Biochemist: The target is a transcription negative regulator from Aeromonadaceae, with this sequence: MLNMDFSQPVSLSYQPDRWQPSPAAGVWRYPLEREAAECGHVTSLVRFEPGAVFPEHEHPLGEEFWVLEGTFSDENGDYEAGCYVRHPPGSRHRAFSRDGCVIFVKLNQFAPGDDAFKVVREEQGLWLTGEHGFRRLALHRYDGVNTSLLAFAEGGRFPACCYRAGLELLVLEGELSDGTERFGPLSWLRLPPMTVPGLQASGHCRLWVRTGHLAGARPVEHAI

The starting binder is a nanobody, numbered sequentially along its chain: QVQLQESGGGLVQPGGSLRLSCAASGRLSILYSMSWFRQAPGKEREFVATAEQLFGRTFYADSVQGRFTVSRDNAKNTVYLQMNSLKPEDTAVYYCAIGPFSSRDENAKYWGQGTQVTVSS

This is the structural model for those sequences.
């Protein structure tokens, strides 16, 4: 198990030496959350080398991903950088990338009833202007869980409110700081319920952000 | 849009050294690698070296292994190729290239205009 206690804060700056081979040749993993070796809850970066194939597989509780670079492909289409894709629970597909790609993926985390197929392309999305240096693009919303992109101009501050059901983010561009540590591109932060974050952007910054999914979202253990 | 500008080429005697620079304008993704290629007159362009940023690795063509070193200065958005123990066979136009992942072929997304390196007595 890796980072499966959602009551604990996690802050990981990007570390190139964390990449690990997967069972599929040319497919690499950068684990962030992992319940078990080859099944269950997963949050990870994944790299496909050019021409790499991951064999047909199924995700009983869904799959969603953000394409960071290159093009991810399956039987349903090609998804370039800046695409958010959701595959409903029980979907099967064979994943490949002709020219290579890197994705941020979440497996087996869909809430009951949250089972729509979805594709959102950043270039076609609607950015809503917020307060100084803050813009938001909605990716998906279900039952109090919000997934979105945030963009900040120089000096923008991450919204400093109480995230009652938790906060998770991945730095896409630029840098965040908590006053003691700096988090550049591909840094991953997860803050438990009832956290008030003190984060500030240094210059232009873009984030993938999810809120509302961490309250009561712990692995179930059998009582004896 | 990324634009690449190579510099540091010139004429050098066999056994000498040169340091090439490639300055990138625009925003570079941490997901991109920077590579050097070269093309001698009448020959196909060939891979020289790459600095792969995602995995933090460097790769070199066999013909330059141990003589050339690729490095990067992220503050200046610049990649360097240190060329030591130069041989007449190293005479070529040297191109900087940027693209996703380590690429040992010509699948790079952005190319510079090239800088001439001539190794002769």
């Amino acid at each position: 198990m890796l980072n499966m206690d959602f009551s604990q804060p996690v802050s990981l700056s990007y570390q190139p030496d964390r990449w690990q081979p997967s069972p599929a040749a040319g497919v690499w993993r950068y684990p962030l959350e992992r319940e078990a070796a080859e099944c269950g809850h997963v949050t990870s970066l994944v790299r496909f080398e050019p021409g790499a194939v991951f064999p047909e597989h199924e995700h009983p509780l869904g799959e969603e991903f953000w394409v960071l670079e290159g093009t991810f492909s399956d039987e349903n289409g090609d998804y370039e950088a800046g695409c958010y894709v959701r595959h409903p629970p029980g979907s099967r597909h064979r994943a490949f990338s002709r020219d290579g790609c890197v994705i941020f993926v979440k497996l087996n985390q869909f809430a009951p009833g949250d089972d729509a197929f979805k594709v959102v392309r950043e270039e076609q999305g609607l950015w809503l202007t917020g307060e100084h240096g803050f813009r938001r693009l909605a990716l998906h919303r279900y039952d109090g869980v919000n997934t979105s992109l945030l963009a900040f101009a120089e000096g923008g501050r991450f919204p400093a409110c109480c995230y009652r059901a938790g906060l998770e983010l991945l730095v896409l561009e630029g840098e965040l700081s908590d006053g003691t540590e700096r988090f550049g591109p591909l840094s991953w932060l997860r803050l438990p319920p009832m956290t008030v974050p003190g984060l500030q952007a240094s210059g232009h910054c873009r984030l993938w952000v999810r809120t509302g999914h961490l309250a009561g979202a712990r692995p179930v253990e059998h009582a004896i | 849009q990324v634009q690449l500008q190579e510099s540091g080429g010139g004429l050098v005697q066999p056994g000498g050294s040169l340091r090439l620079s490639c300055a990138a304008s625009g925003r570079l993704s941490i997901l991109y690698s920077m590579s050097w290629f070269r093309q001698a007159p009448g020959k196909e362009r060939e891979f020289v070296a790459t600095a792969e940023q995602l995995f933090g690795r460097t790769f070199y063509a066999d013909s330059v292994q141990g003589r050339f070193t690729v490095s990067r200065d992220n503050a200046k958005n610049t990649v360097y190729l240190q060329m030591n123990s130069l041989k007449p066979e190293d005479t070529a136009v040297y191109y900087c290239a940027i693209g996703p992942f380590s690429s040992r072929d010509e699948n790079a997304k952005y190319w510079g205009q090239g800088t001439q390196v001539t190794v002769s007595s």

Structural biologist: Every structure and binding effect we discuss is computed rather than measured.

Biochemist: The first variant changes leucine 31 to phenylalanine in the binder's CDR1 loop. The leucine rests against target Leu68, Glu69 and Val102. What happens?

Structural biologist: The modelled interaction gets stronger, and this becomes the incumbent, the design that further swaps build on. Phe31 keeps those neighbours and adds target Leu186, so the ring probably fills a hydrophobic patch more fully. Meanwhile, binder Arg27 loses its salt bridge to target Glu173 and its contacts with His204.

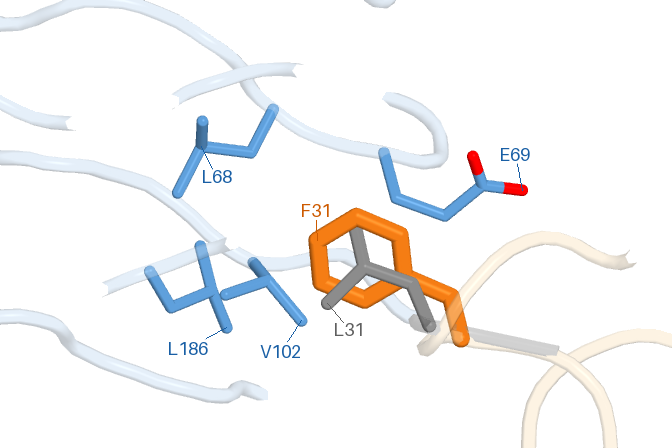
Leucine 31 to phenylalanine, with the old side chain gray, the new one orange, and target Leu68, Glu69, Val102 and Leu186 blue. Only one of the repeated predictions is pictured each time, with dashes for its possible hydrogen bonds; only those that persist from model to model count as bonds in the text.

Biochemist: In CDR3, Phe101 touches target Arg47, Glu69, Gly100, Cys101 and Val102. What about phenylalanine 101 to tyrosine?

Structural biologist: That weakens the modelled interaction. Tyrosine hydrogen-bonds to the backbone of target Cys101 but packs only against Arg47. Accommodating the hydroxyl may pull the ring out of its seat.

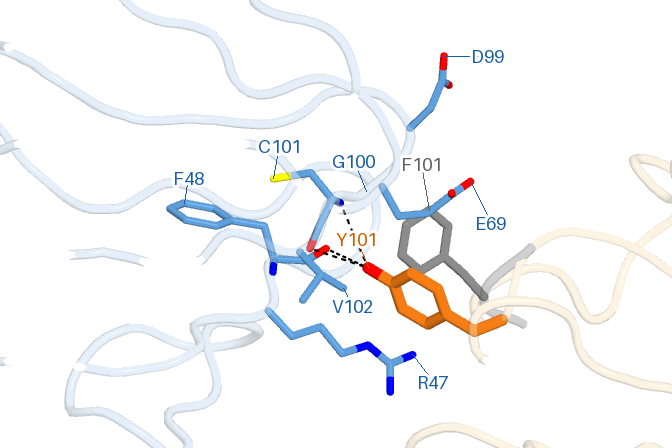
Phenylalanine 101 to tyrosine, beside target Arg47, Glu69, Gly100, Cys101 and Val102.

Biochemist: And isoleucine 30 to glutamine? This CDR1 residue lies against target Tyr14, Pro185 and Leu186.

Structural biologist: The modelled interaction gets far weaker, and the binder cannot be placed reliably. A polar amide is presumably a poor substitute on such a greasy surface.

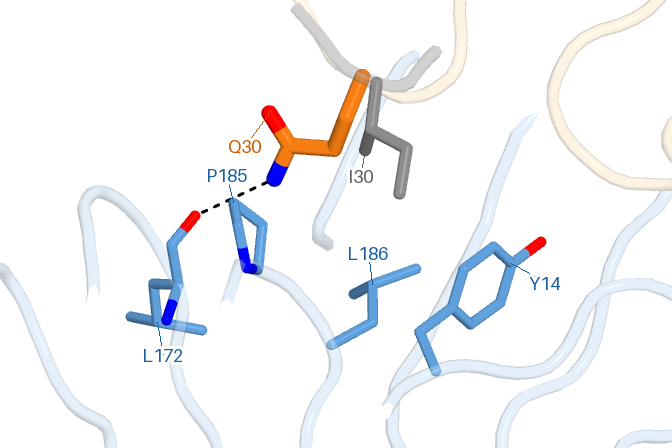
Isoleucine 30 to glutamine, near target Tyr14, Pro185 and Leu186.

Biochemist: In CDR2, Leu54 touches target Trp19 and makes a backbone hydrogen bond to Tyr14. How does leucine 54 to isoleucine fare?

Structural biologist: It gives a weaker modelled interaction. The hydrogen bond survives, but the side chain trades Trp19 for Tyr14. Binder Ile30 loses target Tyr14 and binder Phe55 loses target Trp28, although binder Ser29 gains a hydrogen bond to target Glu69. Branching nearer the backbone seems to disturb the surrounding fit.

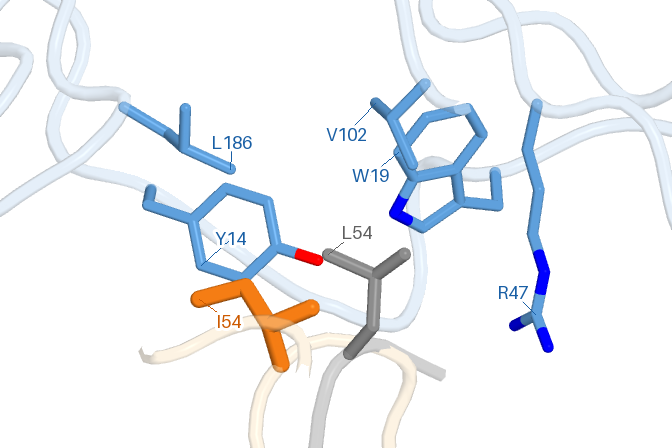
Leucine 54 to isoleucine, with target Tyr14, Trp19 and Arg47.

Biochemist: Ser29 in CDR1 has no lasting target contact in the incumbent. What does serine 29 to proline do?

Structural biologist: The modelled interaction becomes much weaker, with no dependable binding arrangement. Proline restricts the backbone and might distort the loop carrying binder Ile30 and Phe31.

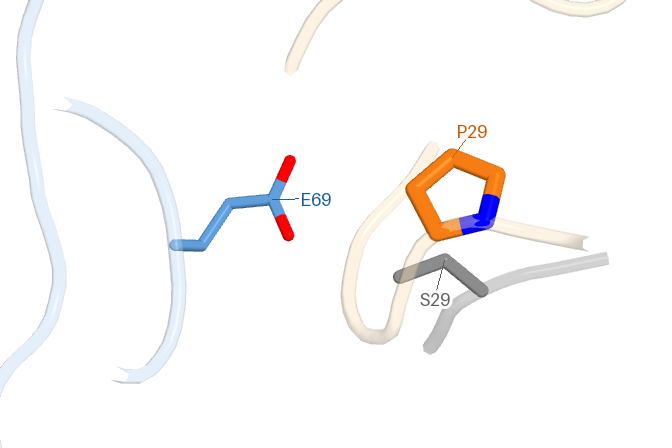
Serine 29 to proline, near target Glu69.

Biochemist: What about phenylalanine 101 to asparagine, replacing the binder's ring against target Arg47, Glu69 and Gly100 through Val102?

Structural biologist: Here the modelled interaction is weaker. Asparagine only grazes target Pro50, while binder Leu54 gains packing with target Tyr14. The small amide apparently cannot replace the ring's broad contact in this design.

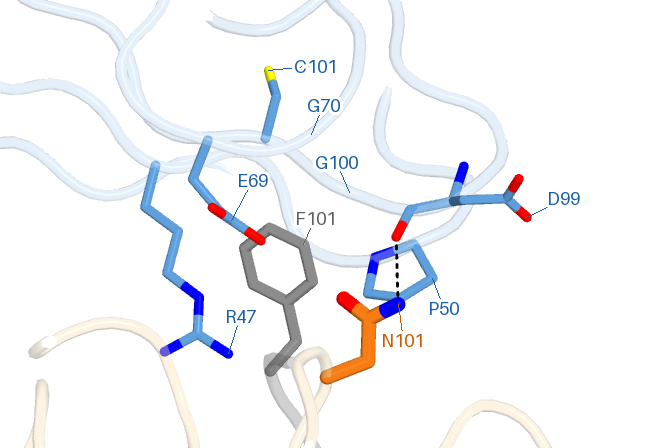
Phenylalanine 101 to asparagine, with target Arg47, Pro50, Glu69 and Cys101.

Biochemist: Binder Phe31 sits against target Leu68, Glu69, Val102 and Leu186. How does phenylalanine 31 to methionine compare?

Structural biologist: The modelled interaction gets far weaker. Yet methionine touches the same residues, and binder Arg27 regains its salt bridge with target Glu173. The contacts alone don't explain the loss; perhaps a flexible chain fills this space less well than a flat ring.

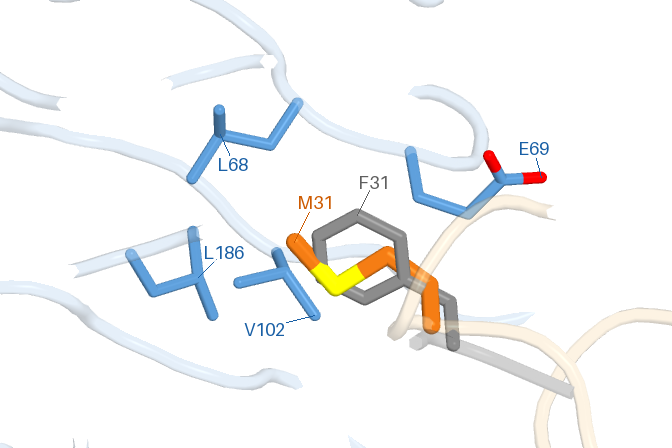
Phenylalanine 31 to methionine, among target Leu68, Glu69, Val102 and Leu186.

Biochemist: And serine 29 to tryptophan, where the binder's serine has no regular partner?

Structural biologist: A much weaker modelled interaction results. Trp29 leans on target Glu69, and binder Ile30 leaves target Tyr14 while gaining Leu68 and a backbone hydrogen bond to Glu69. Target Arg47 loses its salt bridge with binder Glu52 and its packing with binder Phe55, and binder Arg27 nears the similarly charged target Arg206. The bulk seems to shift the whole interface.

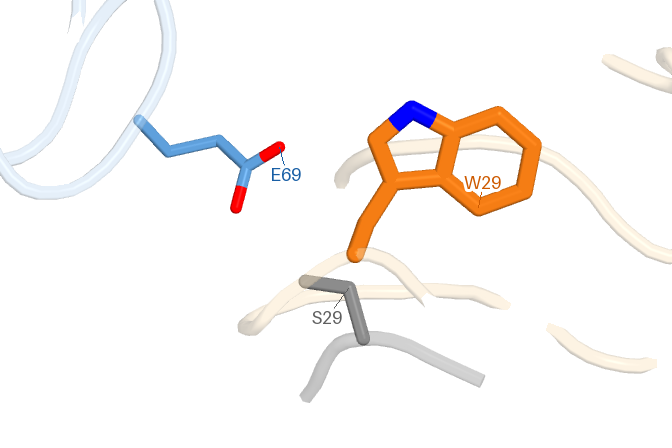
Serine 29 to tryptophan, beside target Glu69.

Biochemist: Tyr32 in CDR1 just brushes target Glu69. What comes of tyrosine 32 to arginine?

Structural biologist: The modelled interaction weakens. Arginine also only brushes Glu69, forming no salt bridge despite the opposite charge. The contacts offer no clear cause, though tyrosine may help support the loop.

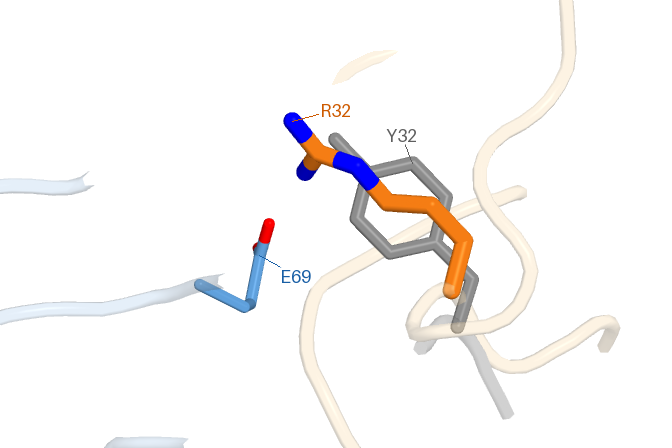
Tyrosine 32 to arginine, near target Glu69.

Biochemist: Now leucine 54 to tyrosine, where the binder meets target Trp19 and makes its backbone hydrogen bond to Tyr14?

Structural biologist: That swap leaves the modelled interaction far weaker and the binder's placement uncertain. Taken with isoleucine, it suggests a space that suits leucine's particular size and shape.

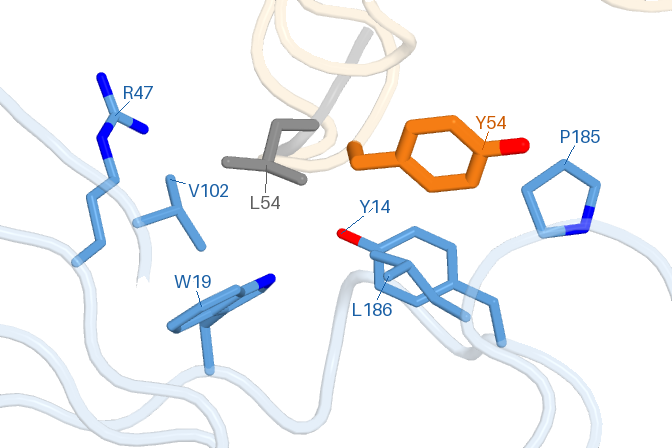
Leucine 54 to tyrosine, with target Tyr14, Trp19 and Arg47.

Biochemist: What about phenylalanine 31 to glutamine, at the binder's contact with target Leu68, Glu69, Val102 and Leu186?

Structural biologist: The modelled interaction is much weaker, and no trustworthy arrangement emerges. Burying an amide among mostly nonpolar side chains probably costs hydrogen bonds to water without replacing them.

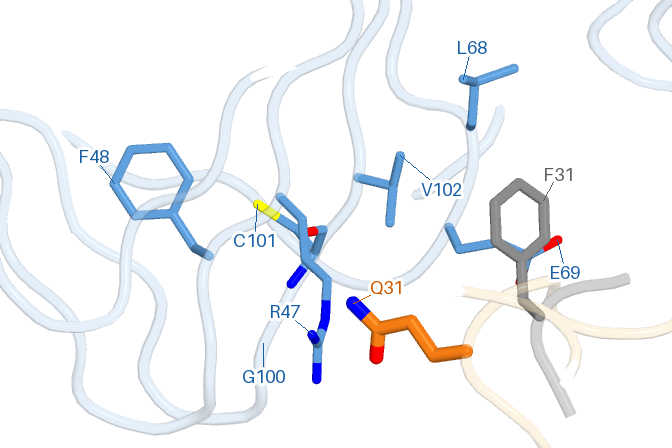
Phenylalanine 31 to glutamine, beside target Leu68, Glu69 and Val102.

Biochemist: And phenylalanine 31 to isoleucine, against that same target patch?

Structural biologist: Again the modelled interaction gets far weaker, without a reliable placement. Hydrophobicity alone seems insufficient, since leucine, methionine and isoleucine all trail the aromatic ring.

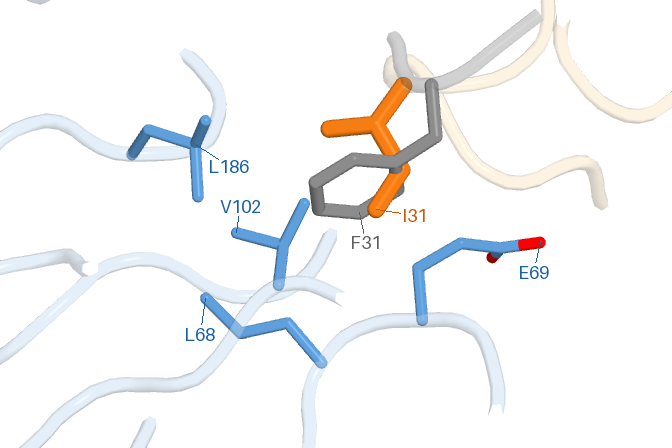
Phenylalanine 31 to isoleucine, among target Leu68, Glu69, Val102 and Leu186.

Biochemist: Phe55 in CDR2 lies against target Trp19, Trp28 and Arg47. What happens with phenylalanine 55 to methionine?

Structural biologist: The modelled interaction gets stronger, so the incumbent now carries Phe31 and Met55. Methionine keeps the same partners, and binder Leu54 gains contact with target Arg47. A flexible, sulfur-containing chain may settle against the tryptophans more easily than a rigid ring.

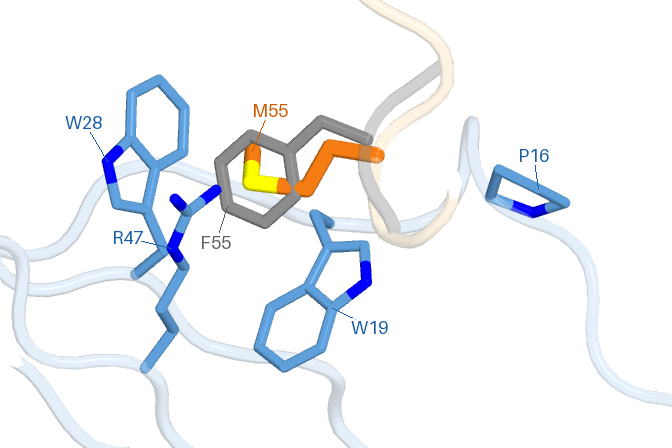
Phenylalanine 55 to methionine, with target Pro16, Trp19, Trp28 and Arg47.

Biochemist: In this incumbent, binder Phe101 touches target Glu69, Gly100, Cys101 and Val102. How does phenylalanine 101 to leucine do?

Structural biologist: The modelled interaction is essentially unchanged, and the incumbent stays. Leucine loses Val102 but keeps the others, so a smaller hydrophobic group appears adequate here.

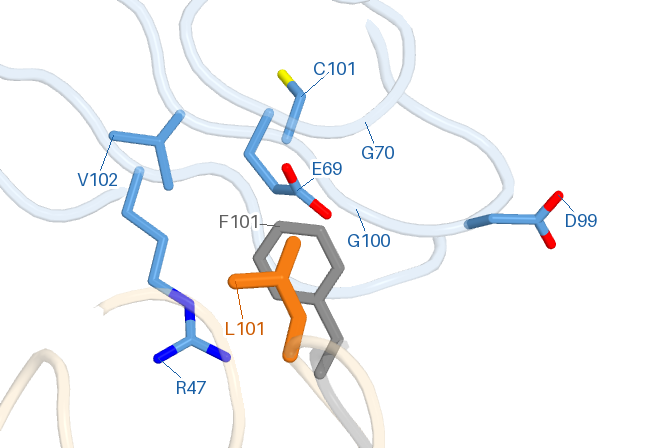
Phenylalanine 101 to leucine, beside target Glu69, Gly100, Cys101 and Val102.

Biochemist: Its CDR3 neighbour Ser102 makes no consistent target contact. What about serine 102 to asparagine?

Structural biologist: The modelled interaction holds about level, and the swap isn't kept. Asparagine finds no steady partner either. Binder Phe101 loses target Val102, apparently at little cost.

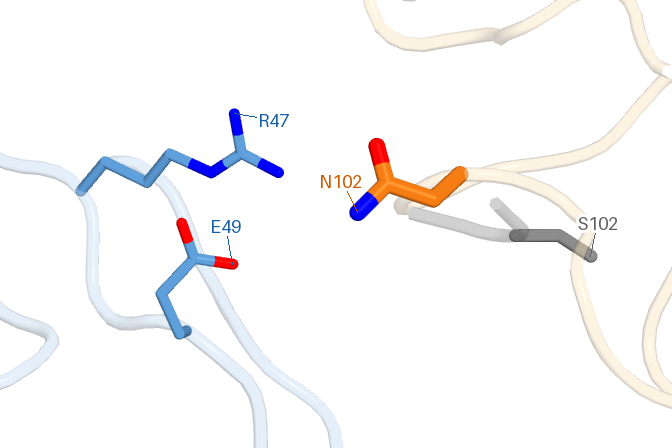
Serine 102 to asparagine, near target Arg47 and Glu49.

Biochemist: What does phenylalanine 101 to asparagine do with binder Met55 present, where the ring meets target Glu69 and Gly100 through Val102?

Structural biologist: This time the modelled interaction stays about the same, and Phe101 is retained. Asparagine has no persistent target contact. Unlike in the earlier incumbent, the ring here isn't touching target Arg47, so there may be less to lose, though the contacts don't fully explain this tolerance.

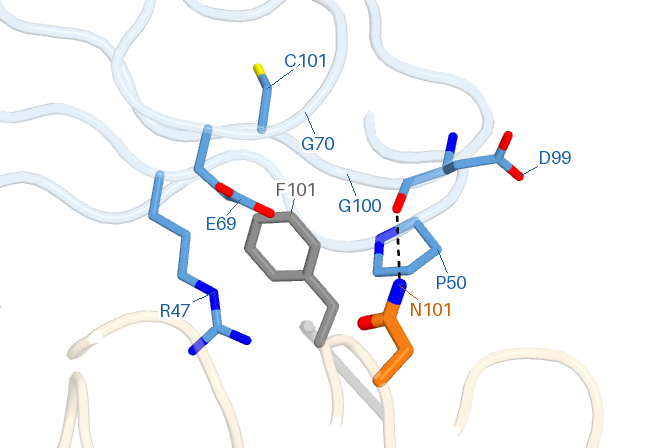
Phenylalanine 101 to asparagine, near target Arg47, Pro50, Glu69 and Gly100.

Biochemist: Ser33 in CDR1 has no stable contact with the target. How does serine 33 to aspartate fare?

Structural biologist: It strengthens the modelled interaction and joins the incumbent. Asp33 only skims target Arg47, so charge attraction is plausible but unproven. Binder Leu54 trades target Arg47 for packing with Tyr14, binder Pro100 picks up target Glu69, and binder Phe101 loses target Glu69 and Val102. Binder Glu52 also approaches the likewise negative target Glu49. With so much shifting, no single contact clearly accounts for the gain.

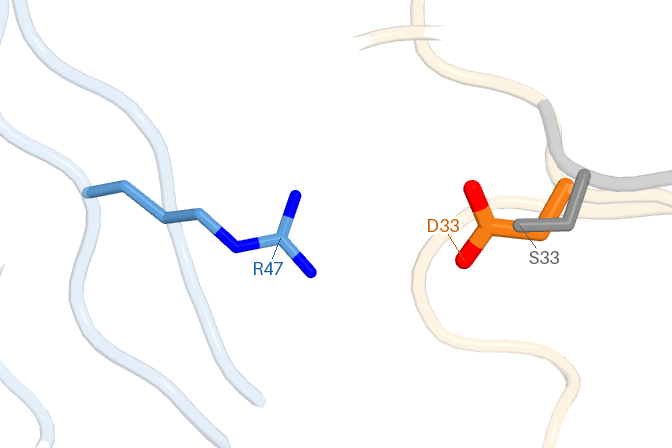
Serine 33 to aspartate, beside target Arg47.

Biochemist: Which design comes out best overall?

Structural biologist: The one combining leucine 31 to phenylalanine, serine 33 to aspartate and phenylalanine 55 to methionine. Its modelled interaction is far stronger than the starting binder's, and its interface is confidently predicted.

Its sequence is: QVQLQESGGGLVQPGGSLRLSCAASGRLSIFYDMSWFRQAPGKEREFVATAEQLMGRTFYADSVQGRFTVSRDNAKNTVYLQMNSLKPEDTAVYYCAIGPFSSRDENAKYWGQGTQVTVSS

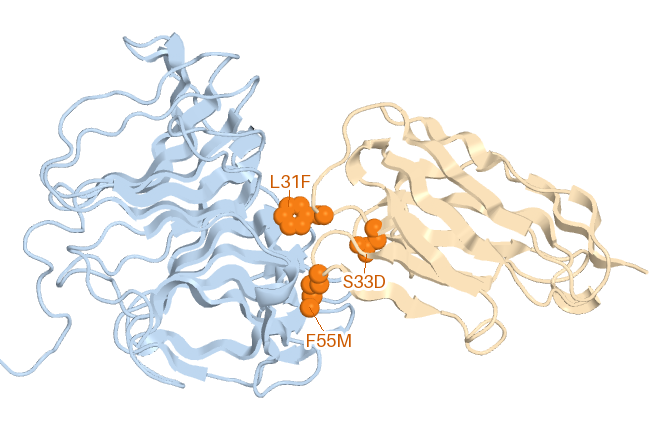
The whole final complex, with the target pale blue, the binder pale orange and the side chains that differ from the start as orange spheres.

Biochemist: So what does this target want from a binder?

Structural biologist: The predictions favor closely fitted hydrophobic side chains in CDR1 and CDR2. That means an aromatic ring at binder position 31 against target Leu68, Val102 and Leu186, and isoleucine at 30 against target Tyr14, Pro185 and Leu186. Leucine suits position 54, beside target Tyr14 and Trp19, while flexible methionine suits 55, against target Trp19 and Trp28.

They also favor negative charge near target Arg47, where binder Glu52 forms a salt bridge and Asp33 sits close by. In the final model, binder Arg57 and Arg104 form salt bridges with target Glu49 and Asp99 respectively, though no swap tests them. Binder Phe101 ends up against target Arg47, Pro50, Gly100 and Cys101; nothing tried there improves on it, but its importance seems to depend on the rest of the design.

The predictions argue against polar amides at binder positions 30 and 31, nonaromatic replacements at 31, isoleucine or tyrosine at 54, arginine at 32 and tyrosine at 101. They also favor keeping serine at 29 over proline or tryptophan, a reminder that a residue with no steady target contact can still matter to the fit.